The target is a CARD domain-containing protein from Neogobius melanostomus.

Target sequence: MKPKDIIRRNKTSLLEILSADHMLILNKVQEHGIITDREYNNLKCINNKNVEGHLGELLDKLMNKGDETCQDFINLLKTDAMTKETFPNLKSIQWTVGNSGTVSVQKKSNKSSIRVNLLLEKHVTTDRPD

Starting nanobody, numbered sequentially along the chain: QVQLQESGGGSVQAGGSLRLSCVASGSISGILKIDWYRQAPGKQRELVAGIHRDGRIGYGDFVKGRFTISRDNAKNTVYLQMDSLKPEDTAVYYCAALRVLGILDPTLYWGHGTQVTVSS

Predicted structure:
Amino acid sequence: MKPKDIIRRNKTSLLEILSADHMLILNKVQEHGIITDREYNNLKCINNKNVEGHLGELLDKLMNKGDETCQDFINLLKTDAMTKETFPNLKSIQWTVGNSGTVSVQKKSNKSSIRVNLLLEKHVTTDRPD
Amino acid sequence: QVQLQESGGGSVQAGGSLRLSCVASGSISGILKIDWYRQAPGKQRELVAGIHRDGRIGYGDFVKGRFTISRDNAKNTVYLQMDSLKPEDTAVYYCAALRVLGILDPTLYWGHGTQVTVSS
């Protein structure tokens, strides 16, 4: 499974969790060079009408930049001390679909993976539009 | 294991310059990013600059164009050129390497740190 697919499968969870401080995560991705200064300024200048809209644009940008950028974002979320302190619910994300849940091999047709978490049987259903 | 050795720290007057070096050795395959962090007494460690394997660079907001990160792949060395130094830049500067061997299983390795002291 590719880093981009992991972000895509977890987009809803990431939106919910990161909404607690969307500007912190936007600043972190700029500071770590995950997005360019121009990309940061464009995302920052989106009107403040919708925090989830801002985060959705960020996640879509990361996915469009490719797997290496998505890997960098996942690494940030897993290793940055301030990020982990600010968003403790990141622990609930299934970053790698476990060995028993390598679901990306089940559906080549949708490029997305079936998300698996605490209730595996309940998460075999459609988690993302394929 | 990854070993990181910082050098180039010291004392300078405000407005001065220093160049820090970080040499990486050991199991360095899989390093995707090398960063400089700093920590002043009583403060949290904060990102100064980072350079990705593919050449992307990021800077902490406080840098404001005063510092430049670069690397020499032949020497496995990352440099931090620090210009226009201010007393508030006084800190221990740490090199950190982000190594990824398995998909989505990153590990941070830290150097020993080098002291930078900027006097007014």

The structures and binding effects described here were computed, not measured.

## Round 1: Leu104

The substitution p.Leu104Phe, in CDR3, was expected to weaken binding greatly. Leucine had rested against the target's Ile6, Trp95 and Thr96. Phenylalanine kept Ile6 but traded the other two for Pro3, Gln71 and a backbone hydrogen bond to Lys78, suggesting that the rigid ring could not settle where leucine had.

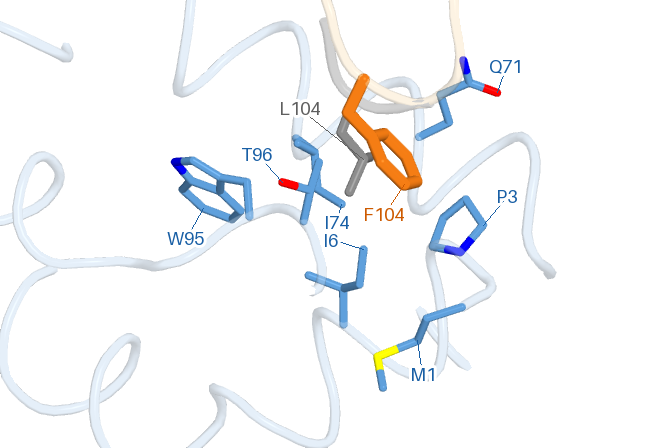
p.Leu104Phe near target Ile6, Trp95 and Thr96, with the old side chain gray, the new one orange and the target blue. These views use one predicted model apiece and draw its polar contacts as dashes; some don't hold up in repeat predictions, and the text doesn't count them.

## Round 2: Gly58 and Pro106

Together, p.Gly58Asn/p.Pro106Phe likely disfavored complex formation, and heavily. Gly58 in CDR2 had skimmed target residues Gln30 to Gly33, while Pro106 in CDR3 had lain against target Asn75, Lys78 and Thr79. The variant could not be placed reliably, and either larger side chain might have been responsible.

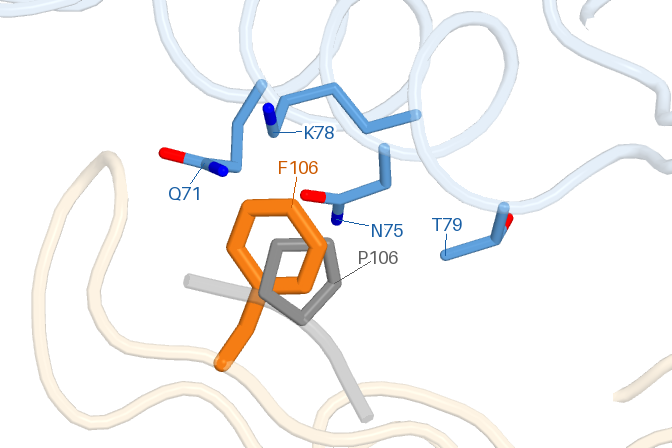
p.Pro106Phe beside target Asn75, Lys78 and Thr79.

## Round 3: Pro106

The p.Pro106Val variant was predicted to bind far less strongly than the parent sequence. Valine touched the same target residues as proline, and the binder's Leu98 gained target Thr79, but its Leu104 lost target Ile6. Proline's ring restricts the backbone, so it may have helped hold the loop in shape.

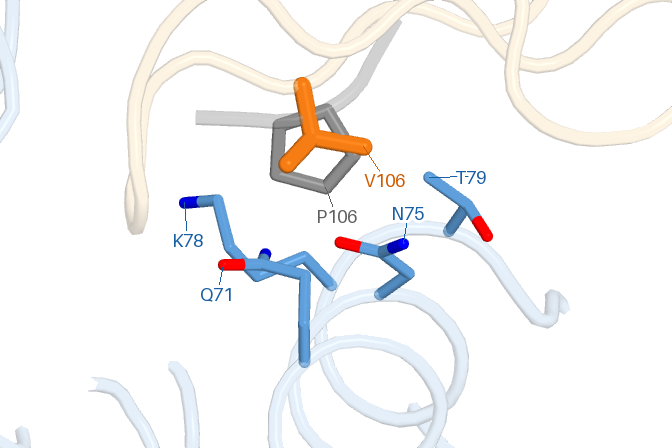
p.Pro106Val with target Asn75, Lys78 and Thr79, the old binder overlaid on the new pose.

## Round 4: Gly58

Against the parent sequence, p.Gly58Ala came out far worse in the prediction. Alanine hardly met the target, yet hydrogen bonds from binder His52 to target Asp72 and from binder Tyr59 to target Glu31 disappeared, as did the packing of binder Lys33 against target His32. Even a methyl group apparently disturbed this close approach.

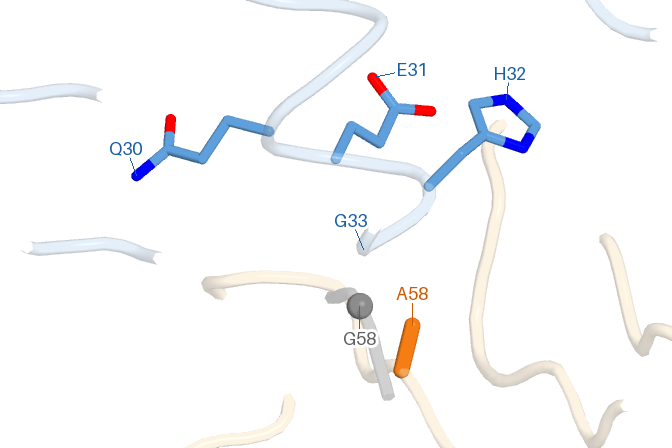
p.Gly58Ala facing target Gln30, Glu31, His32 and Gly33.

## Round 5: Tyr59

Adding p.Tyr59His left modelled binding about the same. This CDR2 residue bonded to target Glu31 backbone to backbone, which histidine could do as well as tyrosine. The parent sequence kept Tyr59.

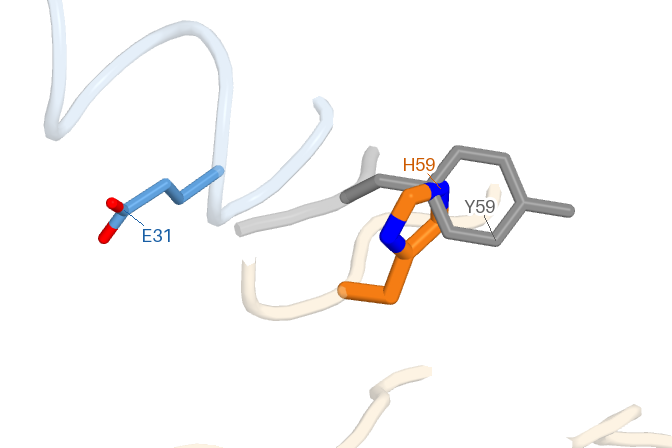
p.Tyr59His next to target Glu31.

## Round 6: Leu104

The substitution p.Leu104Asp was expected to weaken binding. Aspartate formed a salt bridge with target Lys78 and hydrogen bonds to Lys78 and Thr96, but gave up Ile6 and Trp95. The polar gains seemingly could not repay the lost hydrophobic contact.

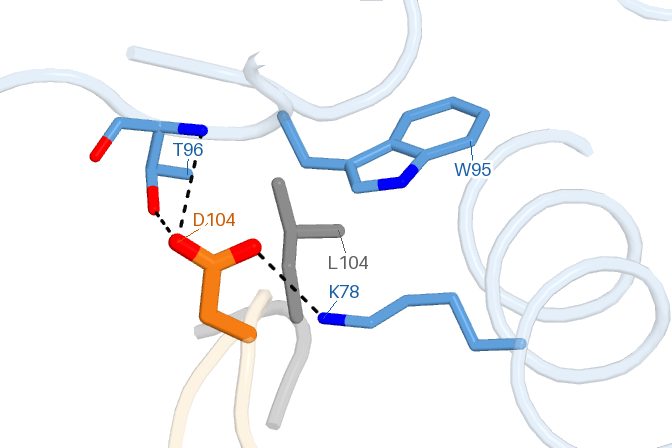
p.Leu104Asp with target Lys78, Trp95 and Thr96, the old binder overlaid on the new pose.

## Round 7: Gly58 and Leu104

The pair p.Gly58Asn/p.Leu104Ser likely worked strongly against complex formation. In a different pose, Asn58 hydrogen-bonded to the target's Glu31 backbone and touched its His32. Ser104 replaced leucine's packing with only a backbone bond to target Lys78. The two effects could not be separated.

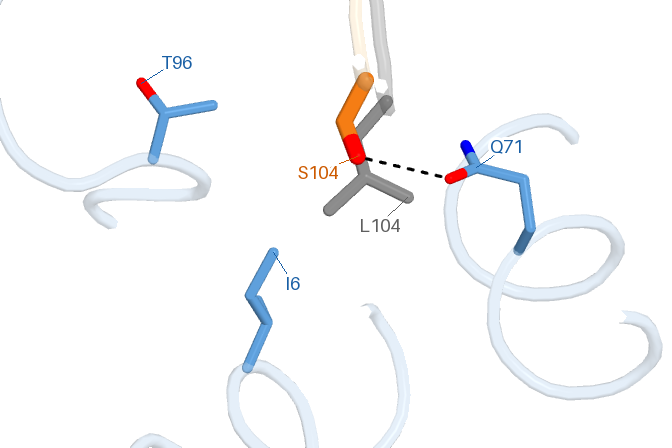
p.Leu104Ser with target Ile6, Gln71 and Thr96, the old binder overlaid on the new pose.

## Round 8: His52

The p.His52Phe variant, altered in CDR2, was predicted to bind more strongly than the parent sequence. Phenylalanine gave up histidine's hydrogen bond to target Asp72 but still leaned on that residue and also covered target Gly33. Glycine leaves its backbone exposed, which may suit a broad ring. The pose shifted, and framework Asp61 gained a backbone hydrogen bond to target Glu31. This variant became the parent sequence.

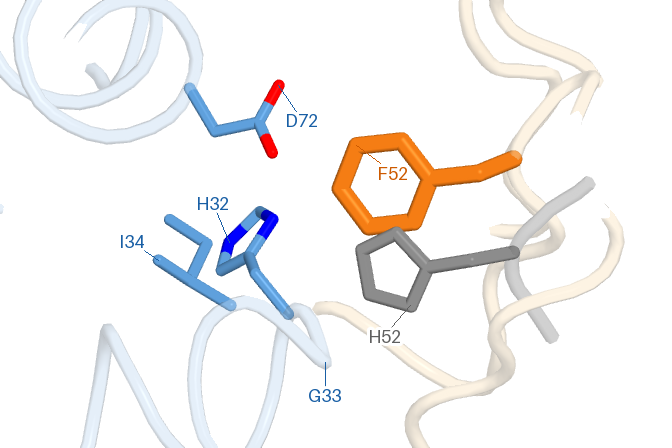
p.His52Phe beside target Gly33 and Asp72.

## Round 9: Phe52 and Arg56

Compared with its parent, p.Phe52Gln/p.Arg56Pro had a much poorer predicted outcome. No dependable pose emerged. The substitutions removed both the new ring and CDR2's Arg56, which had formed salt bridges with target Glu68 and Asp72; either loss could have mattered.

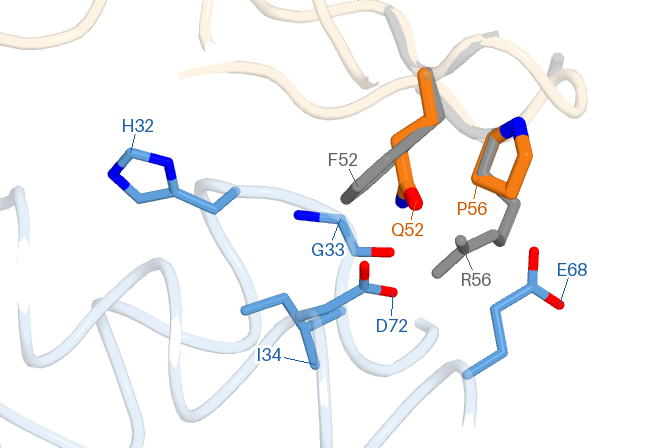
p.Phe52Gln/p.Arg56Pro overlaid on the earlier pose, near target Gly33, Glu68 and Asp72.

## Round 10: Lys33 and Gly58

Adding p.Lys33Phe/p.Gly58Lys made computed binding much weaker. The binder's Lys33, in CDR1, had hydrogen-bonded to target His32, which a phenylalanine side chain cannot do, and Lys58 put bulk where alanine had already fared poorly. With no clear pose, both explanations remained tentative.

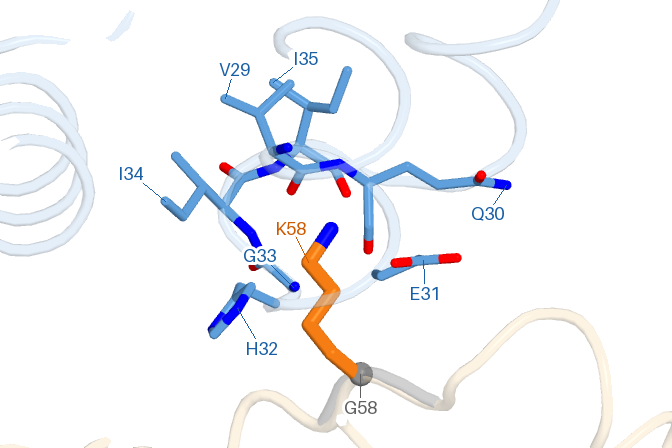
p.Gly58Lys overlaid on the earlier pose, near target Gln30 to Gly33.

## Round 11: Asp54 and Pro106

The combination p.Asp54Lys/p.Pro106Tyr was expected to weaken binding sharply. Asp54 in CDR2 had sat near the like-charged target Glu68, so lysine might have relieved a repulsion. But Pro106 was lost too, and the uncertain placement left the charge reversal's own effect unknown.

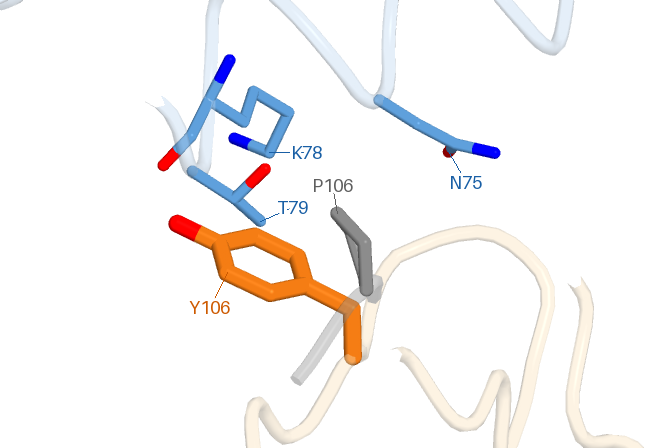
p.Pro106Tyr overlaid on the earlier pose, near target Asn75, Lys78 and Thr79.

## Round 12: Leu32 and Arg99

Together, p.Leu32Asp/p.Arg99Leu likely favored complex formation. The binder's Leu32, in CDR1, had only brushed target Asn75, and aspartate now sat near the like-charged target Asp72. Position 99 in CDR3 had no lasting target contact before or after, so neither site explained the gain. The pose did shift, giving binder Lys33 a hydrogen bond to the backbone of target His32. Both substitutions joined Phe52 in the parent sequence.

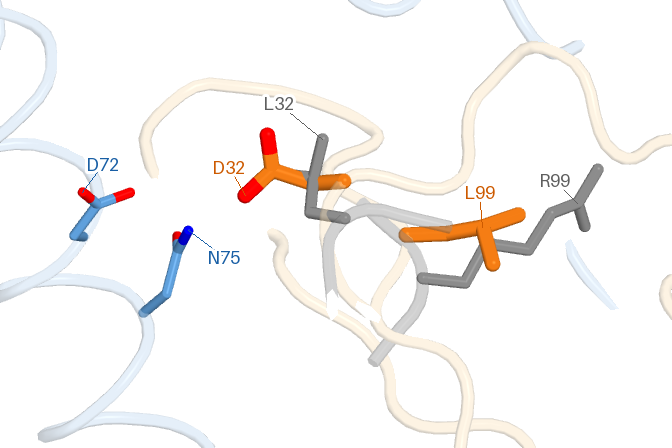
p.Leu32Asp/p.Arg99Leu with target Asp72 and Asn75.

## Round 13: Phe52 and Pro106

The p.Phe52Val/p.Pro106Gln variant was predicted to bind far more weakly than the parent sequence. It found no convincing pose. Valine offered less surface to cover target Gly33 and Asp72, and glutamine lacked proline's rigidity, so either could have contributed.

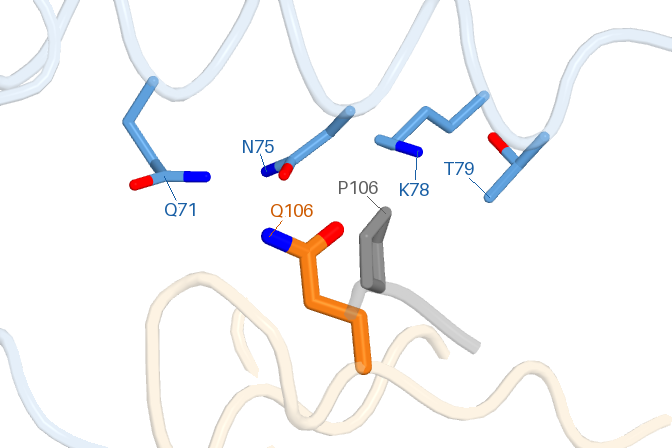
p.Pro106Gln overlaid on the earlier pose, near target Asn75, Lys78 and Thr79.

## Round 14: Asp32

Set against the parent sequence, p.Asp32Asn was roughly equivalent in the prediction. In a shifted pose, neutral asparagine grazed target Asp72 and Asn75. The negative charge therefore seemed neither necessary nor costly, and Asp32 stayed.

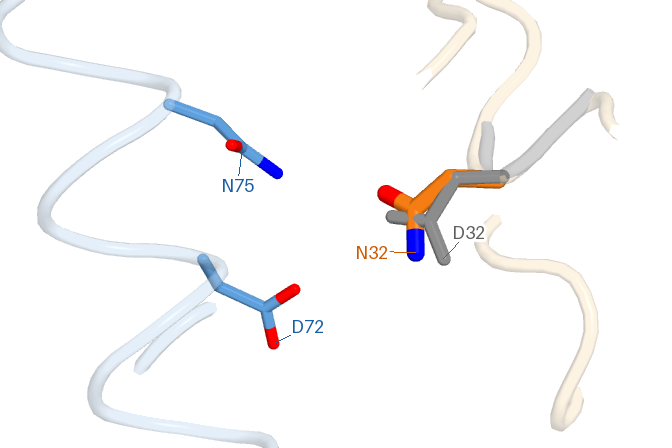
p.Asp32Asn near target Asp72 and Asn75.

## Round 15: Ile103

Adding p.Ile103Thr to CDR3 made little difference to modelled binding. The pose moved and threonine lost isoleucine's contact with target Pro3, but the backbone hydrogen bond to target Gln71 survived. The Pro3 contact appeared dispensable, though the parent sequence kept Ile103.

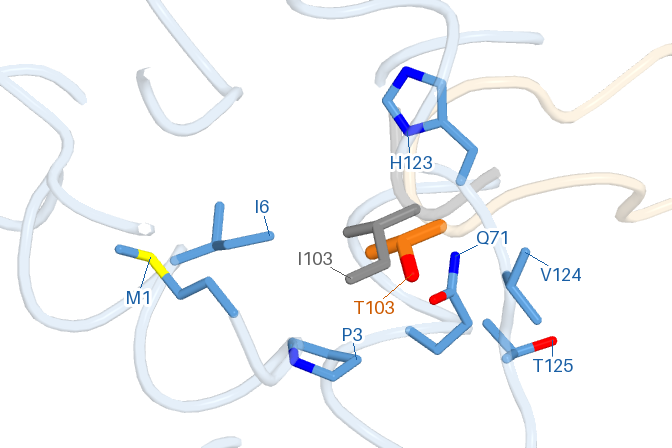
p.Ile103Thr near target Pro3 and Gln71.

## Round 16: Gly58

The substitution p.Gly58Arg was expected to weaken binding severely. Arginine made only glancing contact with target Glu31 to Gly33. As the pose shifted, binder Ile103 reached target Lys2, but binder Lys33 lost its hydrogen bonds to target His32, and Phe52 left target Gly33. As with alanine, a side chain here seemed to dislodge neighboring contacts.

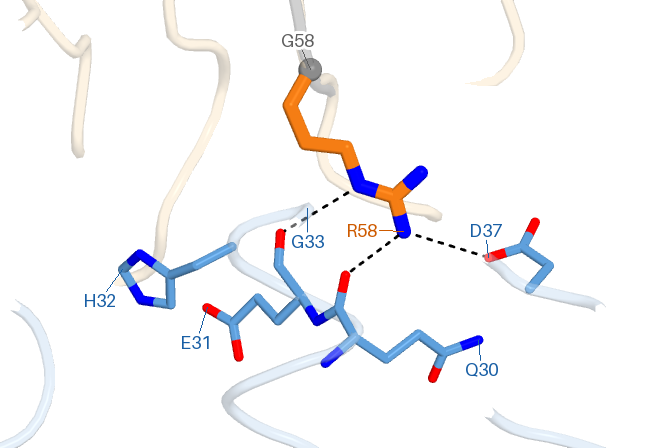
p.Gly58Arg with target Glu31, His32 and Gly33, the old binder overlaid on the new pose.

## Round 17: Pro106 and Thr107

The CDR3 pair p.Pro106Tyr/p.Thr107Glu likely disfavored complex formation. Tyrosine kept target Lys78 and Thr79 but lost Asn75, while position 107 swapped a faint contact with target Thr79 for one with target Lys108. In the shifted pose, binder Leu108 left Thr79, and binder Lys33 lost its bond to the target's His32 backbone. Losing proline was a plausible cause, though it was not isolated here.

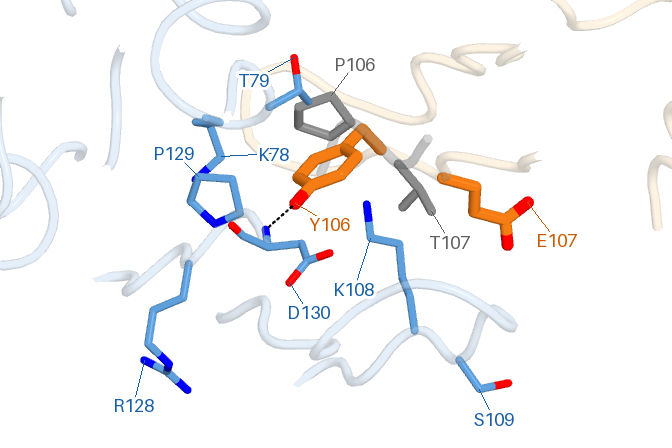
p.Pro106Tyr/p.Thr107Glu with target Lys78, Thr79 and Lys108, the old binder overlaid on the new pose.

## Round 18: Phe52 and Gly58

The p.Phe52Lys/p.Gly58Arg variant was predicted to bind much less strongly than the parent sequence. Lys52 formed a salt bridge with target Asp72, and Arg58 met target Gly33. However, the pose moved, breaking hydrogen bonds from binder Lys33, Gln44 and Tyr59 to target His32, Glu85 and Glu31, respectively. Arg58 alone had been very damaging, and the salt bridge did not rescue it.

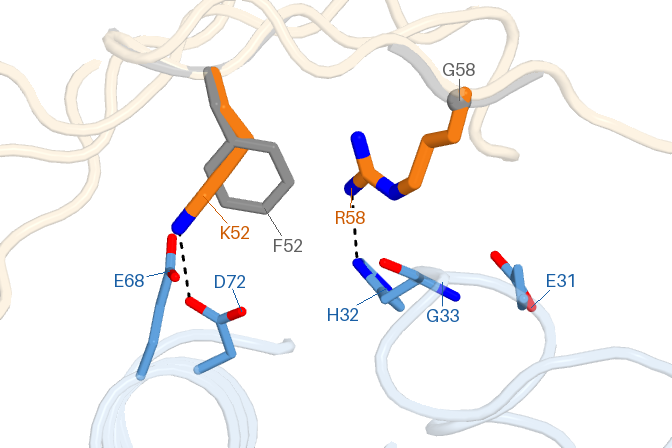
p.Phe52Lys/p.Gly58Arg with target Glu31, Gly33 and Asp72, the old binder overlaid on the new pose.

## What the target wants

The best design carried p.Leu32Asp/p.His52Phe/p.Arg99Leu and was predicted to bind far better than the starting nanobody, with a confidently modelled interface.

Final sequence: QVQLQESGGGSVQAGGSLRLSCVASGSISGIDKIDWYRQAPGKQRELVAGIFRDGRIGYGDFVKGRFTISRDNAKNTVYLQMDSLKPEDTAVYYCAALLVLGILDPTLYWGHGTQVTVSS

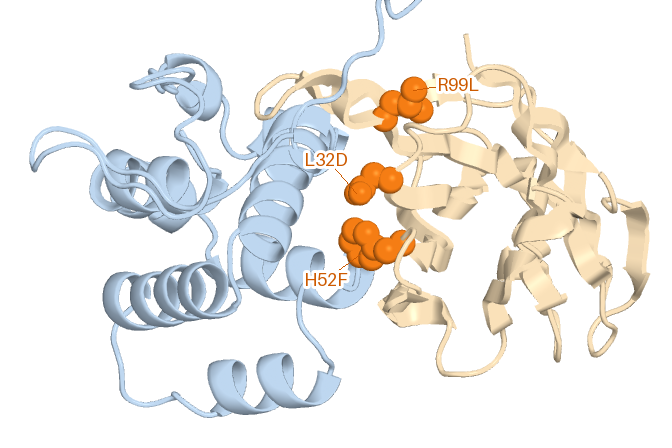
The final complex, with the target pale blue, the binder pale orange and the side chains that differ from the start as orange spheres.

Around target Glu31 to Gly33 and Asp72, the predictions favored glycine at binder position 58 and a phenylalanine ring at 52. They also supported keeping Lys33 for hydrogen bonds to target His32 and Arg56 for the acidic Glu68 and Asp72, although neither was changed alone. In CDR3, they favored leucine at 104, against target Trp95, and proline at 106, against target Asn75, Lys78 and Thr79.

Binder positions 59 and 103, which bonded through their backbones, tolerated the alternatives tried, and position 32 accepted aspartate or asparagine. The predictions argued against putting a side chain at 58, replacing Pro106, or exchanging Leu104 for an aromatic or polar residue, even when that brought new hydrogen bonds.